Substitutions in an antibody Fv modelled against a winged helix-turn-helix protein

A methionine, set among alanines on a helix and bordered by charged loop and strand residues, marked the site examined here. The target was a winged helix-turn-helix domain-containing protein from Betaproteobacteria, possibly a single domain of it. Every structure and binding effect described here was computed, not measured.

Target sequence: MPVEMPVETRVKTPEKILAALMARPDLTLAGLASSIGKSLSAVERATARLVREEKLRFVGPKKGGHWEVLE

Starting Fv: VH: QVQLQESGPGLVKPSQTLSLSCTVSGGSISIIRYLWSWIRQYPGKGLEWIGYIVGGFYREYNPSLKSRITISQHTSENQFSLKLNSVTVADTAVYYCARISKRYIYSGALGIWGQGTMVTVSS VL: QSVLTQPPSASGSPGQSVTISCTGTSSFDLGGKYVSWYQHHPGKAPKLIISEDNKRPSGVPDRFSGSKSGNTASLTVSGLQAEDEAEYYCSSVGSGGEPVFGGGTKLTVL

Modelled complex:
Amino acid sequence: MPVEMPVETRVKTPEKILAALMARPDLTLAGLASSIGKSLSAVERATARLVREEKLRFVGPKKGGHWEVLE
Amino acid sequence: QVQLQESGPGLVKPSQTLSLSCTVSGGSISIIRYLWSWIRQYPGKGLEWIGYIVGGFYREYNPSLKSRITISQHTSENQFSLKLNSVTVADTAVYYCARISKRYIYSGALGIWGQGTMVTVSS
Amino acid sequence: QSVLTQPPSASGSPGQSVTISCTGTSSFDLGGKYVSWYQHHPGKAPKLIISEDNKRPSGVPDRFSGSKSGNTASLTVSGLQAEDEAEYYCSSVGSGGEPVFGGGTKLTVL
């Protein structure tokens, strides 16, 4: 029998980031942090890691650009 | 090809909960890269976005409906659902499920739609 | 009311061209937003025919074209055919990520 957990309690920060940026690709990092209930520094570290892992990239100018979820 | 099909009761009484399912065929609902959406069309009026779910947990709802909506993903059935509480006659509409595909992420374009299901709220 | 305004109806004869407009408001300016267009025949699933202002998805005839200038987007249907008789909706995305739709235009082929 599988162990049941609420989806939100077993979702890690990188997965929350990817889902939120799928929905809102133009979020700033501050907006993203607010959206998923994490600190700005936690989001900054996790997005940088996702970019290094080629799971996420930023497209366009720093202002007015958007995120692209890869994979 | 991926296809979406709505199902649920065509008639619901006022104050009850409207429950609809959308069955996904030709593809998997578990892929995190899609927004699984509900839209409705009033008789003789335009379309209204209800909400979407991403990855089985991330939800966005129309603010005007937010207090009454629950959208859920049911991965084992390859379905997602809409529950709308406390319905009134004003909730009578054709309800569509739809998907924002990966290629349309930042445009918000709804690339695949179901055929729609008519829901009438009446005593 | 919708923040995107479309004429409620349009018409043309076979072979002609028809243009349907979609205009934002002062508070919902289309100039910085993508516009999509949907074709809806009664009883069928709506179909995406234009995305990103002017891109046709695979399988959409090239007689459908989109454009945008300032706060107004346009869908042009050239070489009008009987099957083009349908309702047409423009759509964009609000600042909160919410899809918004125009009120729809019923296109009649005379």

The prefixes H: and L: denote the binder's heavy and light chains, and unprefixed residues belong to the target. Numbering runs sequentially along each chain. Each trial was compared with the parent sequence, the best design up to that point.

Trial 1. Tryptophan in place of H:Tyr58 was examined, and the predicted result was a gain in binding over the parent sequence. In CDR-H2, the tyrosine had rested on Ala20 and Ala23 and hydrogen-bonded to Ser35. Tryptophan gave up that bond but covered Ala19, Ala20, Ala23, Arg24 and Ser35, its broad ring plausibly suiting the shallow surface left by the alanines. The binder also shifted, forming salt bridges from H:Arg33 to Glu71 and from H:Lys102 to Glu68. The substitution was carried forward.

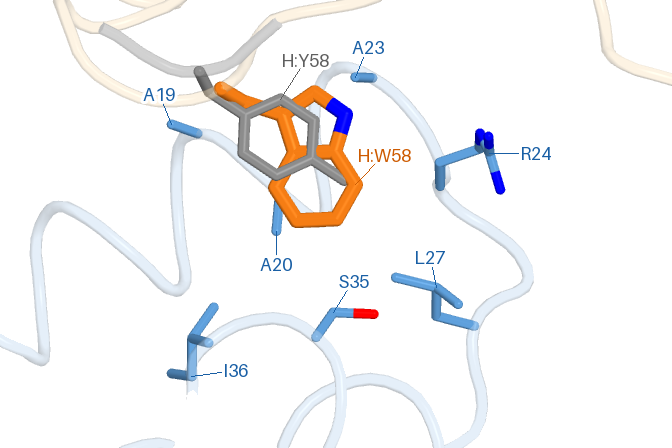
Tryptophan (orange) in place of H:Tyr58 (gray), with target residues in blue, including Ala19, Ala20, Ala23, Arg24 and Ser35. Only one of the repeated predictions is pictured each time, with dashes for its possible hydrogen bonds; the description keeps to bonds found in a majority of the models.

Trial 2. Glycine in place of H:Lys102 was expected to weaken binding. This CDR-H3 lysine had lain against Met22, paired with Glu68 and hydrogen-bonded to the Val69 backbone. Glycine only grazed Met22, and the repositioned binder lost the contacts of H:Phe57 with Ile36 and H:Trp58 with Arg24. Lysine's long aliphatic stem and charged tip appeared well matched to a methionine beside an acidic strand, and it was retained.

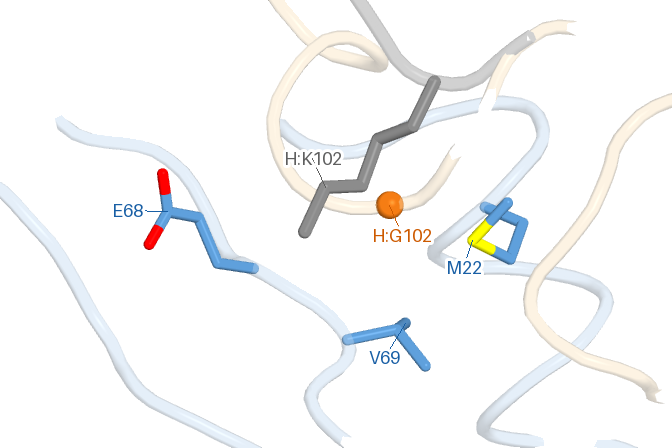
Glycine in place of H:Lys102, with Met22, Glu68 and Val69.

Trial 3. With valine in place of H:Ile32, predicted binding was essentially preserved. The CDR-H1 isoleucine had touched Leu18, Ala19 and Val69, whereas the shorter valine reached only the first two. The Val69 contact therefore seemed to contribute little. The parent sequence was unchanged.

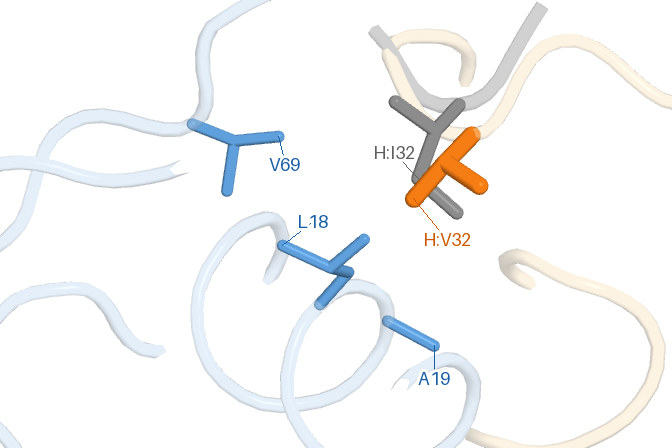
Valine in place of H:Ile32, with Leu18, Ala19 and Val69.

Trial 4. Arginine in place of H:Tyr106 was assessed, and its computed effect was inconsequential. The CDR-H3 tyrosine had packed against Pro25, while arginine merely brushed Asp26 and His66, forming no salt bridge with the aspartate. This edge of the site appeared tolerant, and tyrosine stayed.

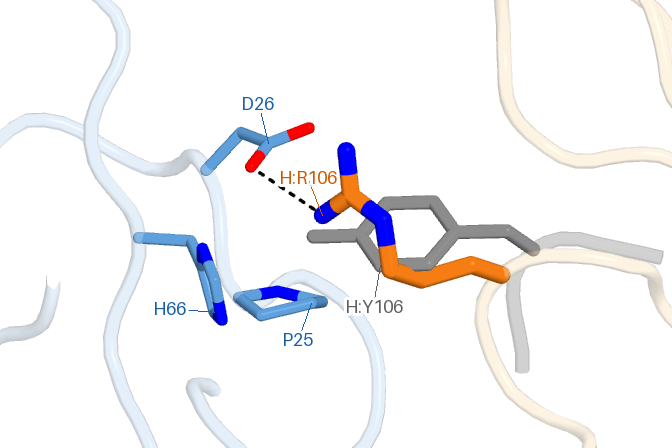
Arginine in place of H:Tyr106, with Pro25, Asp26 and His66.

Trial 5. With serine in place of H:Tyr52, the binder was predicted to bind about equally well. The CDR-H2 ring had rested on Ala23, and serine made no lasting contact. As the binder resettled, H:Leu35 and H:Glu60 took up Ala23 and H:Tyr106 met His66, while H:Trp58 left Ala23 and Arg24 and H:Phe57 left Ile36. These exchanges may have cancelled out. Serine was not adopted.

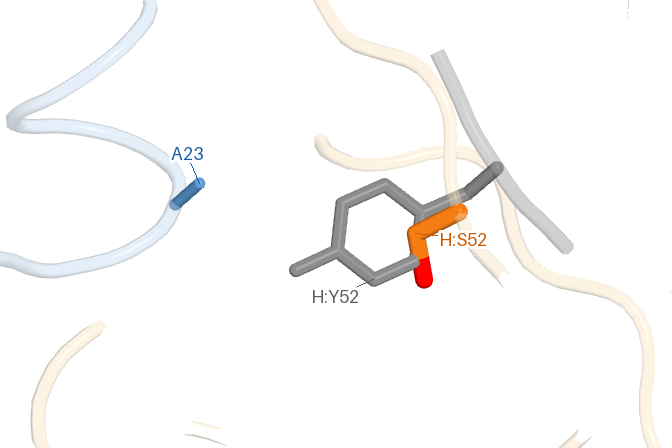
Serine in place of H:Tyr52, with Ala23.

Trial 6. The binder received valine in place of H:Ile32, lysine in place of H:Arg33 and tyrosine in place of H:Trp58, and a predicted impairment of binding followed. Valine again fell short of Val69, lysine kept the Glu71 salt bridge without the accompanying packing, and tyrosine covered only the three alanines. H:Lys102 lost its bridge to Glu68, although H:Tyr106 gained His66. Trials 1 and 3 pointed to the tyrosine as a likelier cause than the valine, but the lysine's share was unresolved. The set was discarded.

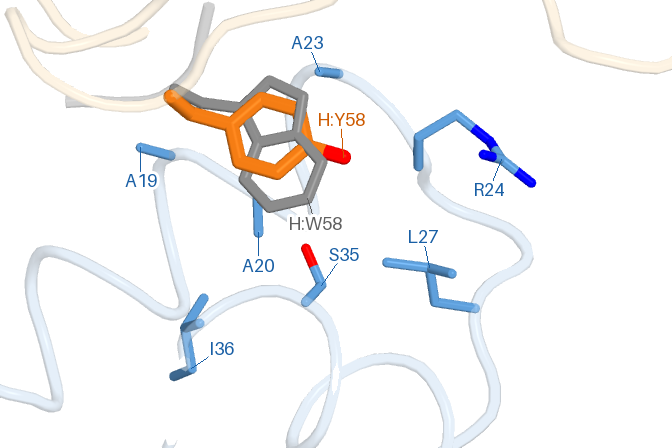
Tyrosine in place of H:Trp58, with Ala19, Ala20, Ala23, Arg24 and Ser35.

Trial 7. Isoleucine in place of H:Trp58 was examined, and the result was a large predicted loss of binding. No reliable complex could be modelled, so the new contacts were unknown. A compact, branched side chain presumably could not span the surface from Ala19 to Ser35 as tryptophan had. The order of tryptophan, tyrosine and then isoleucine suggested that ring area mattered more than hydrophobicity alone. Tryptophan remained.

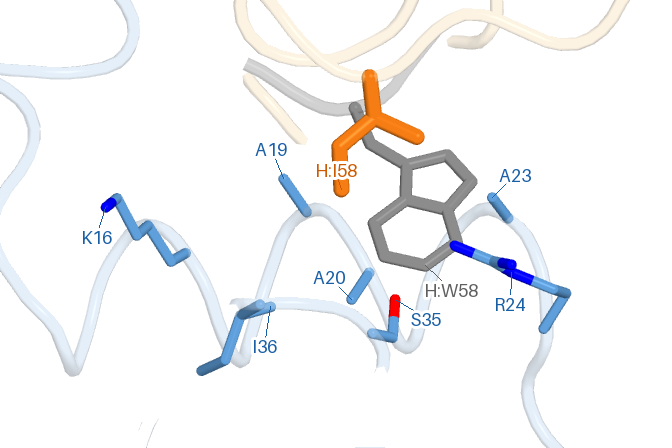
Isoleucine in place of H:Trp58, with Ala19, Ala20, Ala23, Arg24 and Ser35.

Trial 8. Leucine in place of H:Tyr52, serine in place of H:Gly55 and proline in place of H:Arg59 were together expected to weaken binding greatly. The original CDR-H2 residues had respectively packed against Ala23, skimmed Val11 and Ala19, and formed a salt bridge with Glu8. The variant had no dependable placement on the target. Proline removed a charge and serine and proline could both have strained the loop, but no single cause was isolated. None was kept.

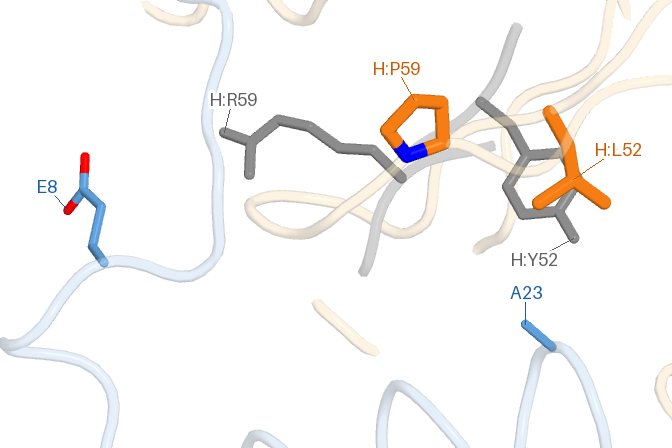
Proline in place of H:Arg59 and leucine in place of H:Tyr52, with Glu8 and Ala23.

Trial 9. With phenylalanine in place of H:Tyr34, modelled binding was about the same. Both rings made only glancing contact with Met22 from CDR-H1, so the hydroxyl appeared to do little at the interface. The parent sequence stood.

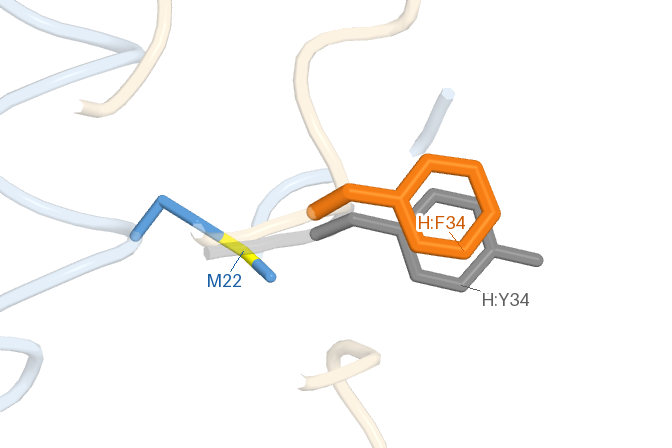
Phenylalanine in place of H:Tyr34, with Met22.

Trial 10. Valine in place of H:Gly55 was assessed, and the prediction was strongly detrimental. Glycine had made only slight contact with Val11 and Ala19, yet the variant yielded no trustworthy complex. A side chain may have crowded the target helix, or the CDR-H2 turn may have required a backbone conformation that glycine adopts most easily. Glycine was retained.

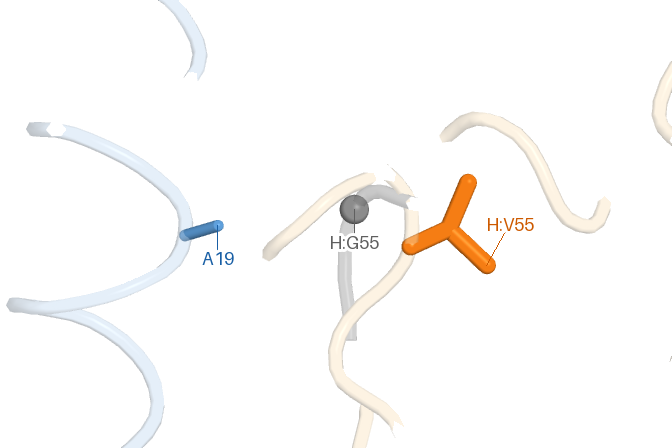
Valine in place of H:Gly55, overlaid on the pose of the parent sequence, with Ala19.

Trial 11. With threonine in place of H:Ile105, the binder was predicted to bind roughly as well as before. Both β-branched side chains leaned on Met22 from CDR-H3. The binder moved, so that H:Tyr52 hydrogen-bonded to the Ala23 backbone and H:Tyr106 met His66, while H:Phe57 lost Ile36 and H:Trp58 lost Ala23 and Arg24. A smaller, more polar residue thus seemed tolerable, but it was not carried forward.

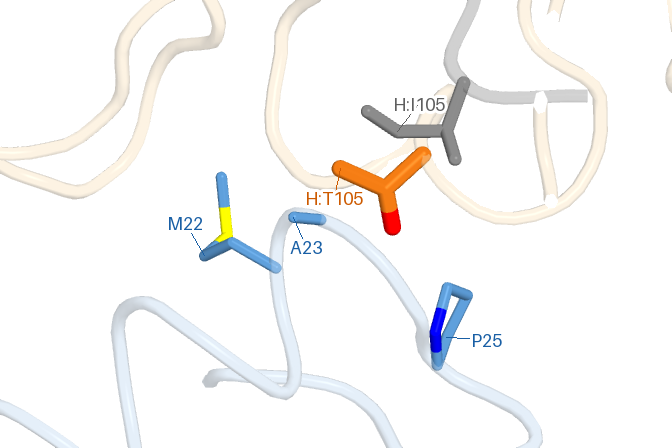
Threonine in place of H:Ile105, with Met22, Ala23 and Pro25.

Trial 12. The binder received leucine in place of H:Arg33, and a predicted enhancement of binding followed. The CDR-H1 arginine had both packed against Glu71 and formed a salt bridge with it. Leucine kept the packing and added Val69, while H:Phe57 gained Glu8 and H:Tyr106 hydrogen-bonded to Asp26. An ion pair with the target's last residue, probably exposed and mobile, may have been worth less than nonpolar contact with the strand. This variant became the parent sequence.

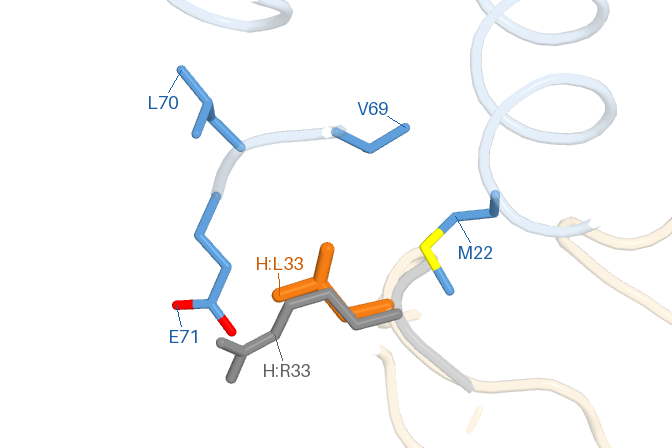
Leucine in place of H:Arg33, with Met22, Val69, Leu70 and Glu71.

Trial 13. Aspartate in place of H:Gly55 was examined, and the computed result was a severe loss of binding. Glycine had just grazed Ala19, and the variant could not be placed with confidence. Since a charged and a nonpolar side chain had fared alike, limited space or backbone geometry was a likelier explanation than charge. The substitution was dropped.

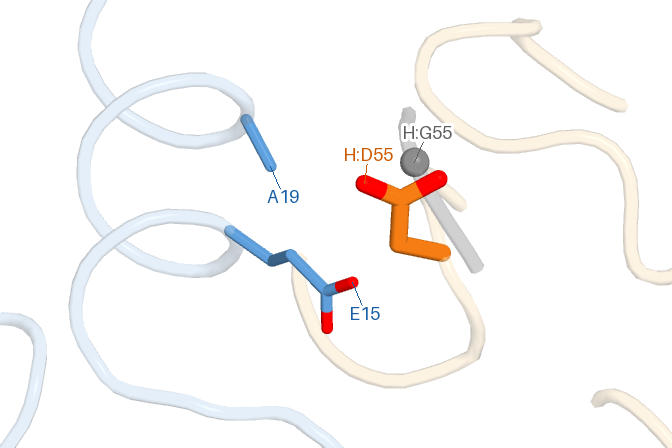
Aspartate in place of H:Gly55, with Glu15 and Ala19.

Trial 14. Tryptophan in place of H:Val54, glutamate in place of H:Gly56 and tyrosine in place of H:Trp58 were together expected to weaken binding sharply. The valine had sat against Ala19 and Met22, the glycine had skirted Val7 and Val11, and the tryptophan's reach had extended to Ile36. No reliable complex emerged. Tyrosine was already known to be less favored, and a bulky ring at H:54 might have crowded the helix, but the contributions could not be separated. The set was rejected.

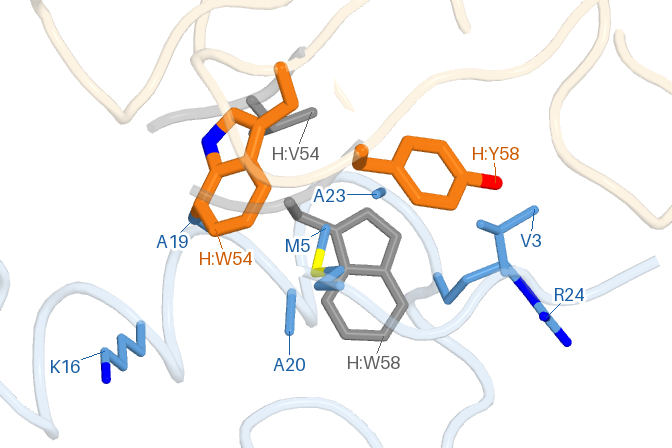
Tyrosine in place of H:Trp58 and tryptophan in place of H:Val54, with Lys16, Ala19, Ala20, Ala23 and Arg24.

Trial 15. With phenylalanine in place of H:Gly56, proline in place of L:Ser95 and histidine in place of L:Gly97, predicted binding was improved. Phenylalanine lightly touched Glu8 and Val11, where glycine had skirted Val7 and Val11. In CDR-L3, neither serine nor proline held a target contact, while histidine newly brushed Ala23 and Arg24. H:Phe57 lost its packing on Glu8. These marginal contacts did not explain the gain, and no one substitution could be credited. All three were carried forward.

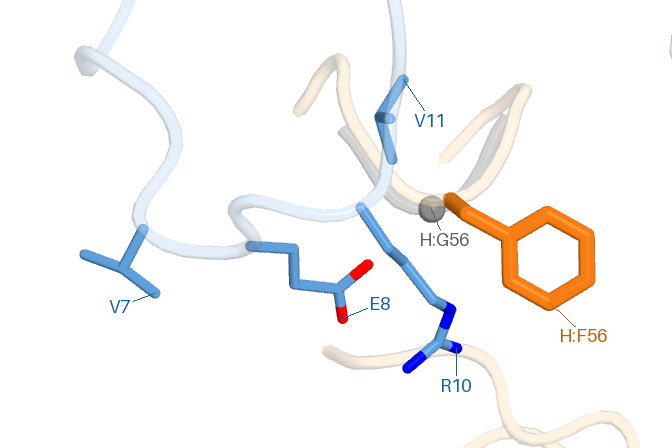
Phenylalanine in place of H:Gly56, with Val7, Glu8, Arg10 and Val11.

Trial 16. Threonine in place of H:Arg59, phenylalanine in place of H:Leu110 and tyrosine in place of L:His97 were assessed together, and the prediction was markedly detrimental. Threonine lost the Glu8 salt bridge, neither residue at H:110 engaged the target, and tyrosine settled on Pro25 instead of near Ala23 and Arg24. The binder shifted, with H:Ile32 leaving Leu18, Ala19 and Val69 for Glu15, and H:Leu33 moving onto Leu18 and Met22. The lost bridge and the displacement of CDR-H1 were both plausible contributors. The parent sequence was kept.

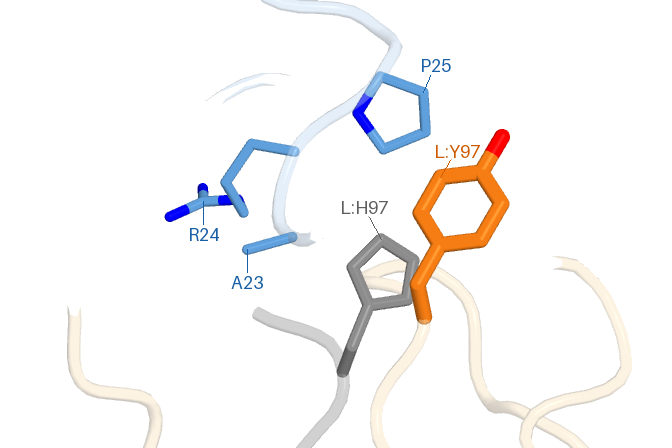
Tyrosine in place of L:His97, with Ala23, Arg24 and Pro25.

Trial 17. With valine in place of L:Phe28, the binder was predicted to bind far worse. Neither side chain made a sustained target contact, so the interface offered no explanation. The CDR-L1 ring may have supported neighboring loops, and it was retained.

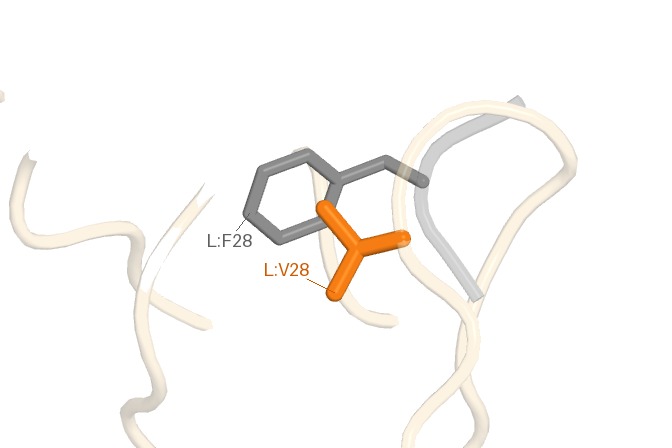
Valine in place of L:Phe28, with no target residue near enough to be drawn.

Trial 18. The binder again received valine in place of H:Ile32, with no net predicted effect on binding. Of the isoleucine's partners Leu18, Ala19 and Val69, valine kept only Leu18, while L:His97 came to rest on Arg24. As in trial 3, the position seemed to accept a shorter aliphatic residue. Isoleucine stayed.

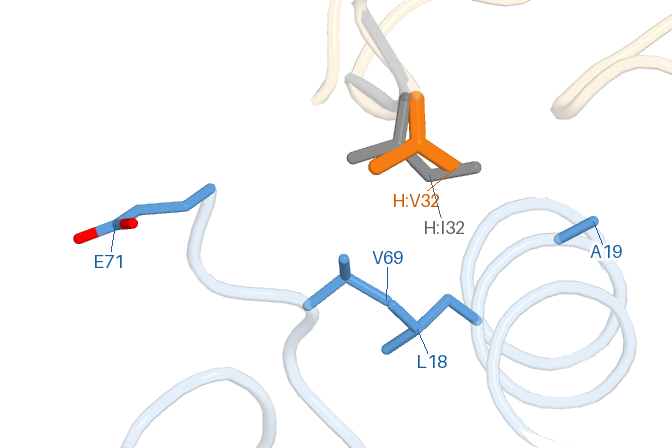
Valine in place of H:Ile32, with Leu18, Ala19, Val69 and Glu71.

The best design overall was that of trial 15, which carried H:Leu33, H:Phe56, H:Trp58, L:Pro95 and L:His97. Its complex was modelled with confidence, and it was predicted to bind far better than the starting Fv.

Final Fv: VH: QVQLQESGPGLVKPSQTLSLSCTVSGGSISIILYLWSWIRQYPGKGLEWIGYIVGFFWREYNPSLKSRITISQHTSENQFSLKLNSVTVADTAVYYCARISKRYIYSGALGIWGQGTMVTVSS VL: QSVLTQPPSASGSPGQSVTISCTGTSSFDLGGKYVSWYQHHPGKAPKLIISEDNKRPSGVPDRFSGSKSGNTASLTVSGLQAEDEAEYYCSSVGPGHEPVFGGGTKLTVL

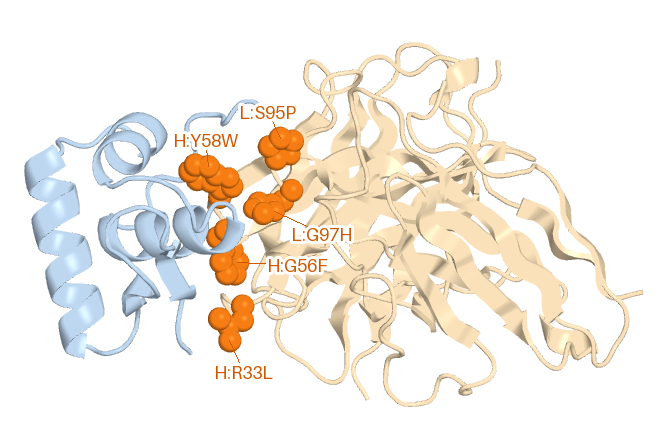
The whole final complex, with the target in pale blue, the binder in pale orange and side chains that differ from the start as orange spheres.

The predictions favored a heavy-chain interface that covered the helix from Lys16 to Ala23 with nonpolar side chains. The clearest preferences were for tryptophan at H:58 over the alanines, glycine at H:55, lysine at H:102 reaching past Met22 to Glu68 and the Val69 backbone, and leucine rather than arginine at H:33 against Val69 and Glu71. H:Ile32, H:Leu35, H:Val54 and H:Phe57 completed the nonpolar cover, with salt bridges from H:Arg59 to Glu8 and H:Glu60 to Arg24 at the rim, although only H:Ile32 among these was varied alone. Positions H:32, H:34, H:52, H:105 and H:106 tolerated the single substitutions tried, and H:Phe56, L:Pro95 and L:His97 were favored only as a group. The predictions argued against smaller side chains at H:58, added side chains at H:55, removal of the H:102 lysine, and shrinking L:Phe28 despite its distance from the target.